# Charge and aromatic contact in a minibinder for CutA

An acidic protein surface poses a problem of exchange: its carboxylates are well solvated, and a binder must replace whatever water it displaces. On the divalent-cation tolerance protein CutA from Halobacteria, the site considered here mixed such groups with aromatic rings and exposed backbone. All structures and binding changes came from computational prediction, not measurement.

Target sequence: MPTVYVTVPTDAAEEIAATLVEERLAACVNAVDCHSTYRWDGRVETDTETILLVKTTDAGYDRLKARIEELHPYEVPCIERFDAADTLECFGSWIDDTVD

Starting binder, 93 residues: SAREARLRRLERLIIKNLRKKGMLLEEGVEIDPKYANRFRISPEEVKRILREEGGIALYEYVKARSNLDDPEVRQALRELERMAEKYDRIRNQ

Co-folded model of the target and the binder:
Amino acid sequence: MPTVYVTVPTDAAEEIAATLVEERLAACVNAVDCHSTYRWDGRVETDTETILLVKTTDAGYDRLKARIEELHPYEVPCIERFDAADTLECFGSWIDDTVD
Amino acid sequence: SAREARLRRLERLIIKNLRKKGMLLEEGVEIDPKYANRFRISPEEVKRILREEGGIALYEYVKARSNLDDPEVRQALRELERMAEKYDRIRNQ
């Protein structure tokens, strides 16, 4: 059962999350504020951004990923897939029923 | 068109980002004193540069006029550069 990890500028987070759920690509989306540290233009920089944790199905993953790429304001976004080793049965069934 | 809709969405996000950082010039809007020394660009000029010259041109225009010692200005510029690159990718499709 995949969870997709994506970082977005905070100003884009709500619209992206709403779109993915409205289009039934995601069952639900958790948004978590974070601090990012990375090298940019010869400096170590710190930003604030938002992590989206997106619940979907194996069957829906490719469509979801493509849609996130479309919606994301960056050309090269951080998008990663994590697979749950175990999922509560009723939660997994709800995801399967909710995602097209 | 779907391409035009994607470009306008990015334009809107760019303006929203600049507004949040106190770098947008809007008629009748009071400037928070902590942003008093920031370069500000009007929404009309943002739209004109994006549509006529492209995303990277907007980034360079704002960067050249901004105080790079301010970490919040640097953050805004990094975000603008990333959005400008995508704007130009879509524009050139």
């Amino acid at each position: 059962m995949p969870t997709v990890y994506v970082t977005v500028p905070t100003d884009a987070a709500e619209e992206i999350a709403a779109t993915l759920v409205e289009e039934r690509l995601a069952a639900c989306v958790n948004a978590v504020d974070c601090h990012s540290t990375y090298r940019w233009d010869g400096r170590v920089e710190t930003d604030t951004e938002t992590i989206l944790l997106v619940k979907t199905t194996d069957a829906g993953y490719d469509r979801l990923k493509a849609r996130i790429e479309e919606l994301h304001p960056y050309e090269v976004p951080c998008i990663e897939r994590f697979d749950a080793a175990d999922t509560l049965e009723c939660f997994g069934s709800w995801i399967d029923d909710t995602v097209d | 068109s779907a391409r035009e809709a994607r470009l306008r969405r990015l334009e809107r996000l760019i303006i929203k980002n600049l507004r949040k950082k106190g770098m947008l010039l809007e008629e009748g809007v009071e400037i928070d004193p902590k942003y008093a020394n920031r370069f500000r660009i009007s929404p009309e000029e943002v739209k004109r540069i994006l549509r006529e010259e492209g995303g990277i041109a907007l980034y360079e225009y704002v960067k050249a006029r901004s105080n790079l010692d301010d970490p919040e200005v640097r953050q805004a510029l990094r975000e603008l550069e990333r959005m400008a690159e995508k704007y130009d990718r879509i524009r050139n499709q």

The binder's helix 1 lay against the target's Asp11, Ala12, Glu15, Glu70, Leu71 and Pro73. Helix 4 crossed the target strands bearing Tyr38, Trp40, Glu45 and Asp47 and reached the loop from His72 to Glu75. Each trial made substitutions in the current lead, initially this design.

## Arg6Lys + Arg78Ser + Arg89His

With Arg6Lys + Arg78Ser + Arg89His, the variant was predicted to fall far behind the current lead. No reliable pose emerged. Binder Arg78 had engaged the target's Tyr38, Trp40, Glu45 and Asp47, a span beyond serine's reach. However, Arg6 packing on target Glu70 and the Arg89 salt bridge to target Glu75 were also at stake.

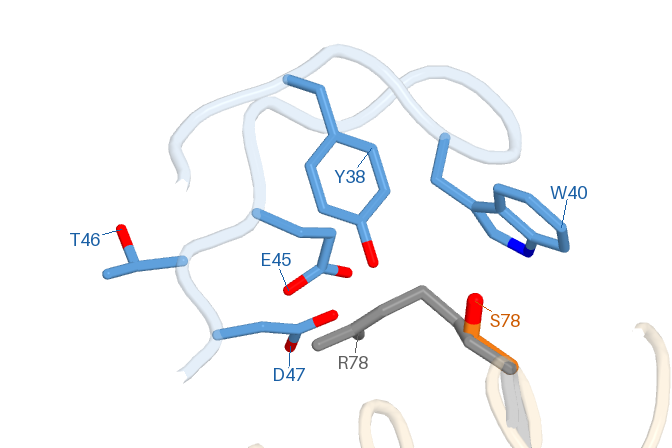
Arg78Ser overlaid on the earlier pose near target Tyr38, Trp40, Glu45 and Asp47, with the old side chain gray, the new orange and target residues blue. In every panel, a dashed line is a polar contact in that particular model; a bond that most other predictions lack is treated as absent in the text.

## Arg78Glu

Arg78Glu seemed, in the model, to hurt binding severely. The complex could not be placed with confidence. A carboxylate replaced the cation that had bridged target Glu45 and Asp47, probably turning attraction into repulsion.

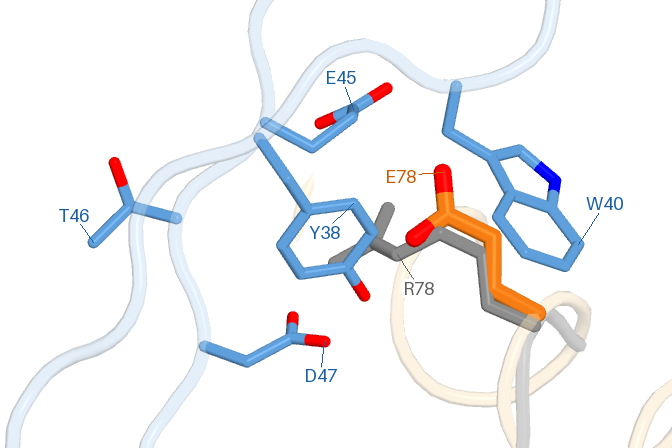
Arg78Glu on the earlier pose, with target Tyr38, Trp40, Glu45 and Asp47.

## Arg6Glu + Arg74Lys

Arg6Glu + Arg74Lys probably made no real difference to predicted affinity, and the current lead stayed. Binder Glu6 brought like charge near target Glu70. Lys74 gave up the salt bridge to target Glu45 but also escaped target Arg43. New hydrogen bonds, including binder Glu81 to target Trp40, may have compensated.

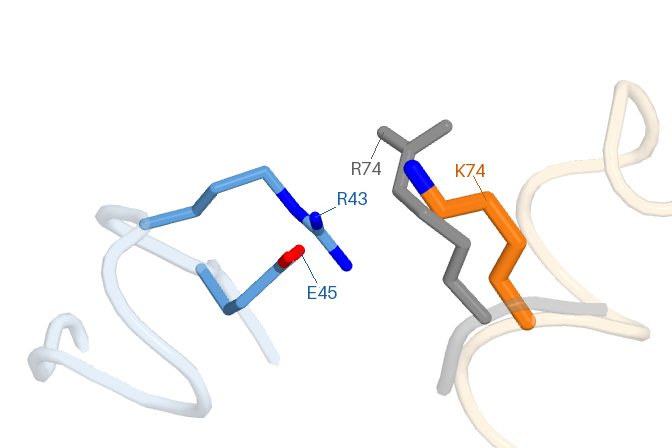
Arg74Lys with target Arg43 and Glu45.

## Arg78Val + Lys86Gln

Arg78Val + Lys86Gln appeared to diminish computed affinity greatly, leaving no dependable pose. Binder Lys86 had lain along the target loop and hydrogen-bonded to the backbone of Glu69 and His72. Both substitutions removed a long cation, so their effects could not be separated.

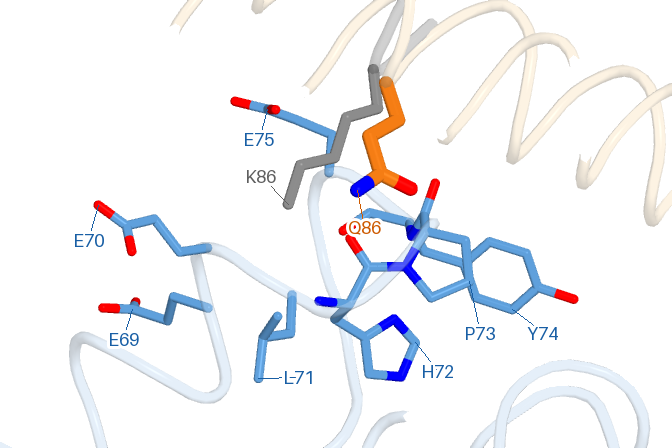
Lys86Gln superposed on the earlier pose, with target residues Glu69 through Glu75.

## Arg82Tyr

The prediction for Arg82Tyr was strongly unfavorable. Binder Arg82 had packed against target Trp40 and Tyr74, whereas the variant found no convincing placement. A flexible cation may suit these rings better than another rigid ring.

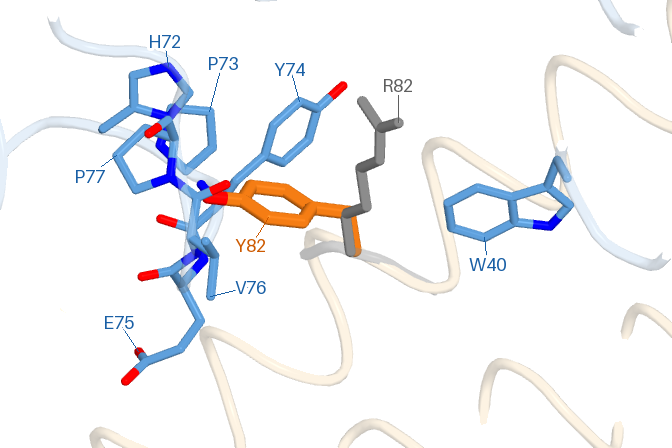
Arg82Tyr on the earlier pose, with target Trp40 and His72 through Pro77.

## Glu79Leu

Introduced into the binder, Glu79Leu improved predicted affinity. Glutamate had only grazed target Thr48 and Tyr74, while leucine packed on Pro9 and Tyr74. Nonpolar contact and one less acid facing an acidic surface probably both helped. Binder Tyr59 and Lys63 also reached target Trp40 and Asp41, respectively, although some polar contacts elsewhere lapsed. This variant became the current lead.

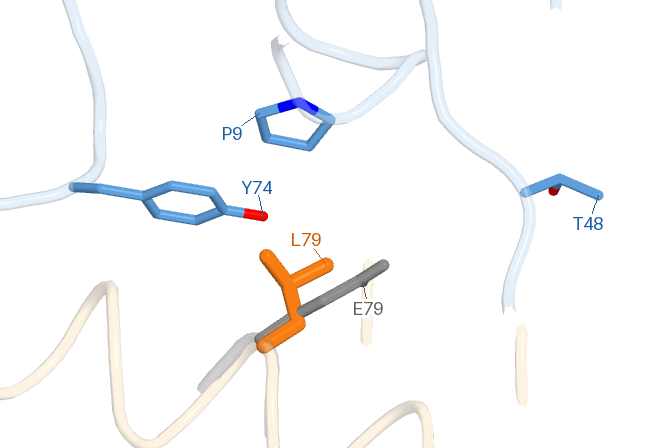
Glu79Leu with target Pro9, Thr48 and Tyr74.

## Leu13Tyr

Leu13Tyr left the current lead as much the better binder by prediction. Binder Leu13 had rested on target Ala12 and Pro73. With tyrosine there was no trustworthy pose, and hence no contacts to explain the loss.

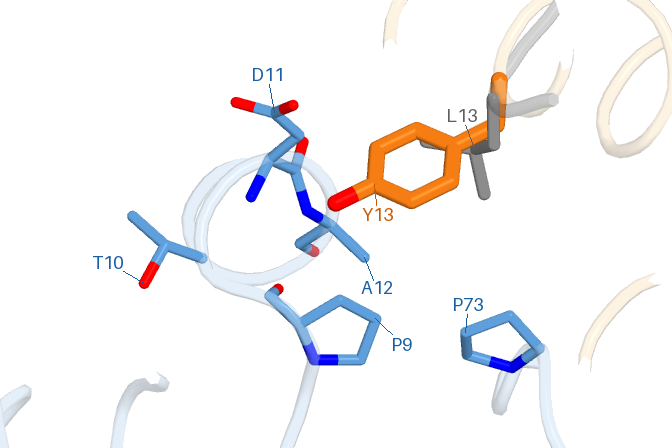
Leu13Tyr overlaid on the earlier pose, with target Pro9 through Ala12 and Pro73.

## Leu13Phe + Tyr59Arg + Arg74Ser

Leu13Phe + Tyr59Arg + Arg74Ser seemed to harm modelled binding badly. Binder Phe13 kept leucine's partners, but Arg59 and Ser74 made no lasting target contact. Their predecessors had both packed on target Trp40, and Arg74 had paired with target Glu45. Uncovering this patch was a plausible cause.

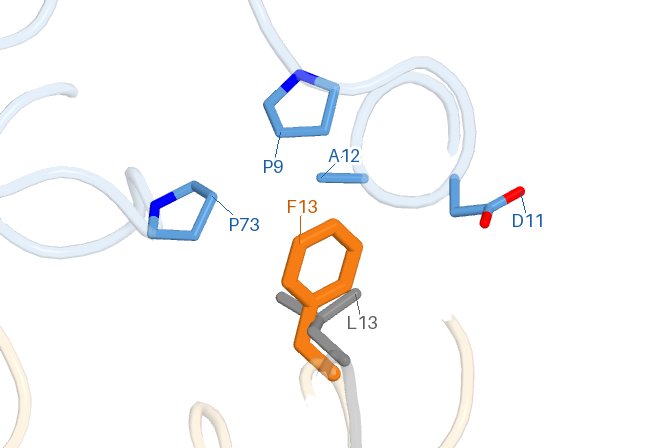
Leu13Phe with target Pro9, Asp11, Ala12 and Pro73.

## Gln75Gly + Arg89Lys

Gln75Gly + Arg89Lys brought a large predicted loss in affinity. Binder Gln75 had hydrogen-bonded to the target's Thr46 backbone and packed on Asp47; glycine did neither and may also have loosened the helix. Lys89 still touched target Glu75, without the salt bridge.

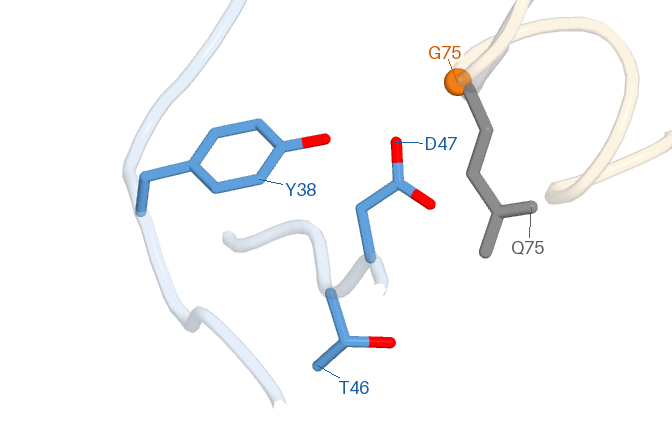
Gln75Gly with target Tyr38, Thr46 and Asp47.

## Gln75Arg + Arg78Lys

Gln75Arg + Arg78Lys appeared to lower computed affinity. The contacts offered little explanation: binder Arg75 preserved glutamine's interactions, and Lys78 still packed on target Tyr38 and Trp40. A flat guanidinium might cover those rings better than an ammonium group.

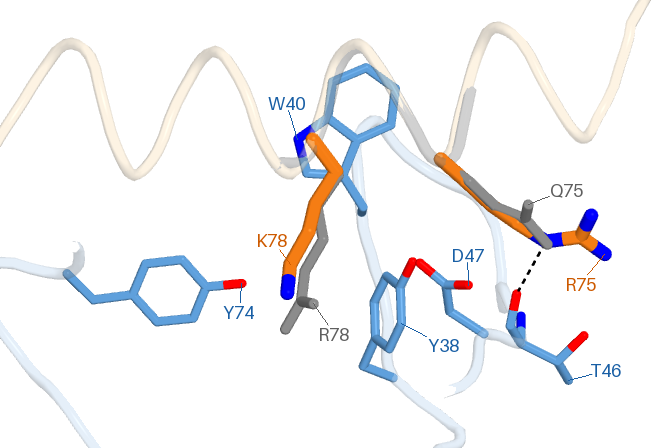
Gln75Arg + Arg78Lys with target Tyr38, Trp40, Thr46, Asp47 and Tyr74.

## Leu79Tyr

Leu79Tyr was evaluated as unfavorable for predicted binding. Binder Tyr79 traded leucine's packing on target Pro9 and Tyr74 for contact with Asp47 and a hydrogen bond to the Thr48 backbone. For an uncharged side chain, that exchange apparently did not pay.

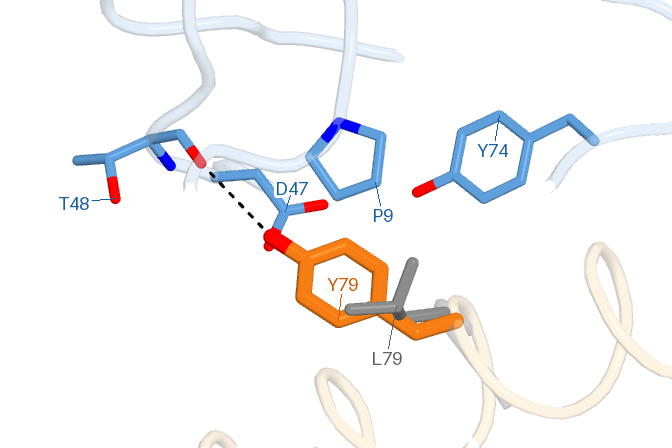
Leu79Tyr with target Pro9, Asp47, Thr48 and Tyr74.

## Glu81Arg

With Glu81Arg, predicted affinity was conserved, and the current lead remained. The hydrogen bond from binder Glu81 to target Trp40 gave way to a glancing contact, while other interactions rearranged. That bond was apparently dispensable.

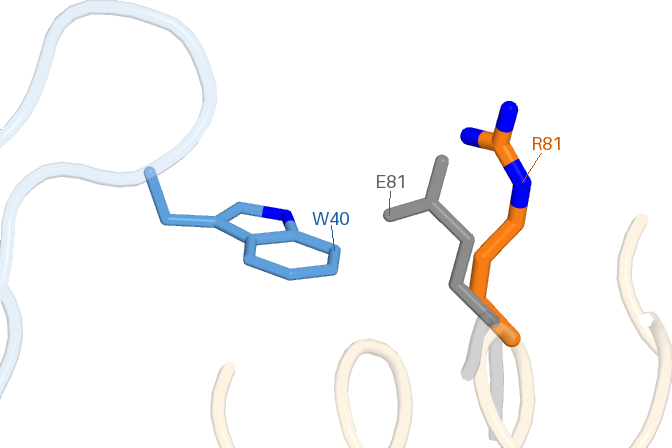
Glu81Arg with target Trp40.

## Asp69Trp + Lys86Asp

Asp69Trp + Lys86Asp was predicted to bind far less well than the current lead. No credible pose resulted. Binder Asp69, in a loop, had only brushed target Arg43. The likelier cause was binder Asp86, which could not replace lysine's hydrogen bonds to target backbone carbonyls, though it was not tested alone.

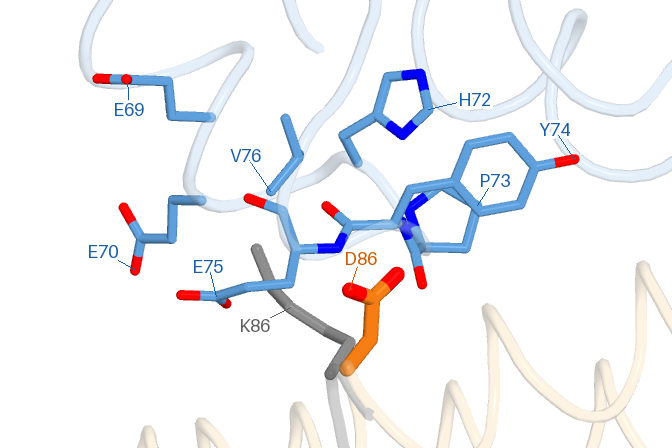
Lys86Asp on the earlier pose, with target Glu69, Glu70 and His72 through Val76.

## Leu13Tyr + Leu79Arg + Glu81Arg

Leu13Tyr + Leu79Arg + Glu81Arg seemed to help modelled binding and became the current lead. Binder Tyr13 packed on target Ala12 and Pro73 and hydrogen-bonded to Glu15. Binder Arg79 reached the target's Thr48 backbone, as tyrosine had, but added a salt bridge to Asp47. Binder Arg81 packed on target Trp40.

Alone, Leu13Tyr had fared very poorly and Glu81Arg had been neutral. Arg79 was therefore an attractive explanation, but was never isolated, and the effect of Tyr13 evidently depended on context.

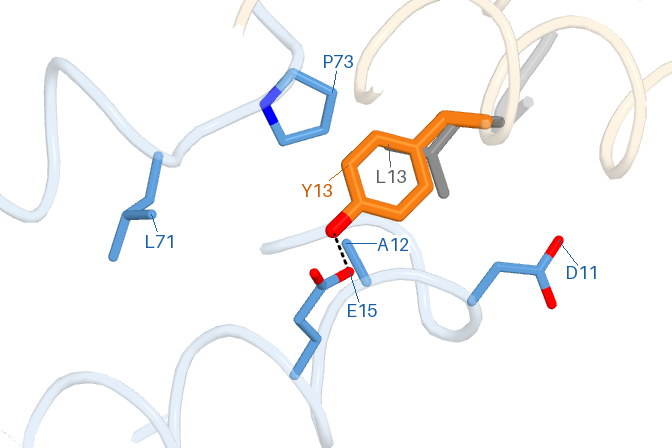
Leu13Tyr with target Asp11, Ala12, Glu15, Leu71 and Pro73.

## Gln75Arg + Arg78Lys + Lys86Arg

Gln75Arg + Arg78Lys + Lys86Arg probably cost affinity, by prediction. Binder Lys78 lacked arginine's hydrogen bonds to target Tyr38 and Thr46 and its salt bridge to Glu45. Binder Arg86 gained a salt bridge to target Glu75 but lost the His72 backbone bond. Extra contacts from binder Arg75 to target Thr46 apparently did not compensate.

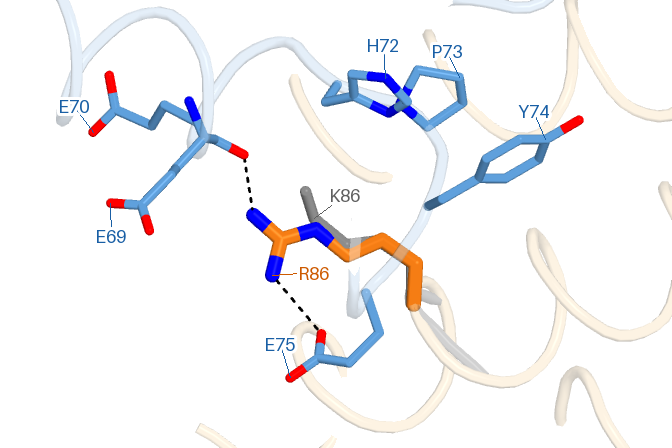
Lys86Arg with target Glu69, Glu70 and His72 through Glu75.

## Arg78Gln + Arg89Ala

Arg78Gln + Arg89Ala appeared to reduce computed affinity sharply, and the pose became uncertain. The binder lost the cations that had paired with target Glu45 and Glu75. Earlier trials cast suspicion on position 78, without settling the matter.

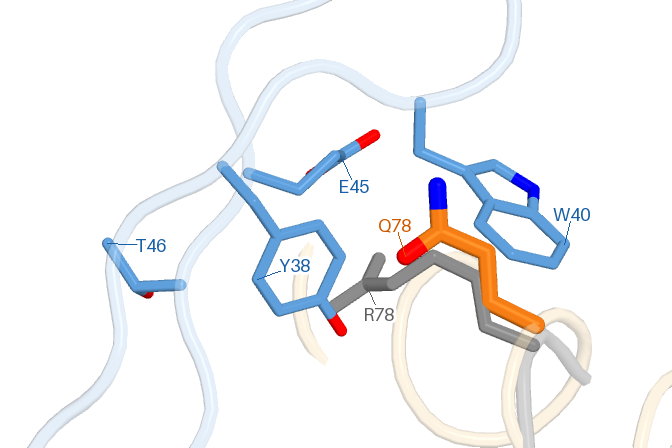
Arg78Gln superposed on the earlier pose, with target Tyr38, Trp40, Glu45 and Thr46.

## Arg81Val + Arg89Val

For Arg81Val + Arg89Val, the predicted effect was favorable, and both substitutions were kept. Binder Val81 scarcely reached target Trp40, and Val89 packed on target Glu75 without a salt bridge. Binder Gln75 regained the target's Thr46 backbone, while Arg78 shed some contacts. These shifts did not clearly explain the gain.

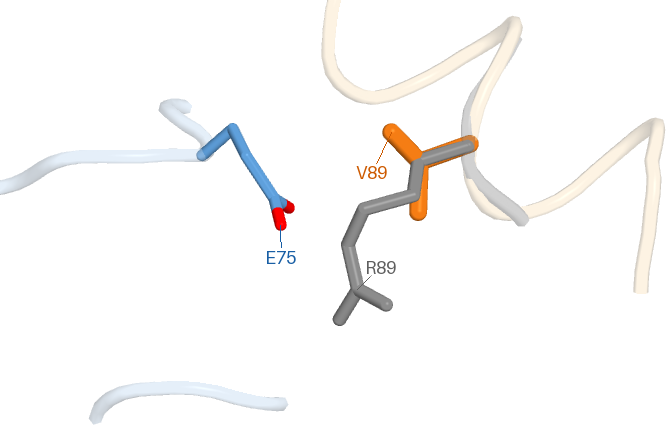
Arg89Val with target Glu75.

## What the target asks of a binder

The best design differed from the start by Leu13Tyr + Glu79Arg + Glu81Val + Arg89Val. It had a confidently modelled interface and was predicted to bind far better.

Final sequence: SAREARLRRLERYIIKNLRKKGMLLEEGVEIDPKYANRFRISPEEVKRILREEGGIALYEYVKARSNLDDPEVRQALRRLVRMAEKYDVIRNQ

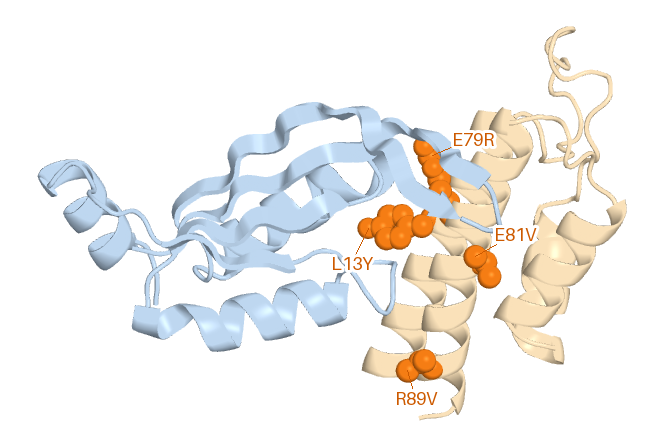
The final complex, with the target pale blue, the binder pale orange and side chains differing from the start as orange spheres.

The predictions favored long cations on helix 4, in particular places. Binder Arg78 covered target Tyr38 and Trp40, and every variant replacing it lost ground, even with lysine. Binder Arg82 lay against target Tyr74, while Lys86 bonded to the target's Glu69 and His72 backbone. Position 79 did better with leucine than with glutamate or tyrosine, and in combination accepted an arginine that paired with target Asp47. Binder Gln75 supplied a hydrogen bond to the target's Thr46 backbone.

Target Pro73 was covered by binder Leu10, Met83 and residue 13, where tyrosine was favored only alongside other substitutions. Positive charge was not needed everywhere, since positions 81 and 89 together accepted valine. The predictions argued against an acid at 78 or 79 and tyrosine at 82 and, less directly, against glycine at 75, loss of the cation at 86 and uncovering target Trp40.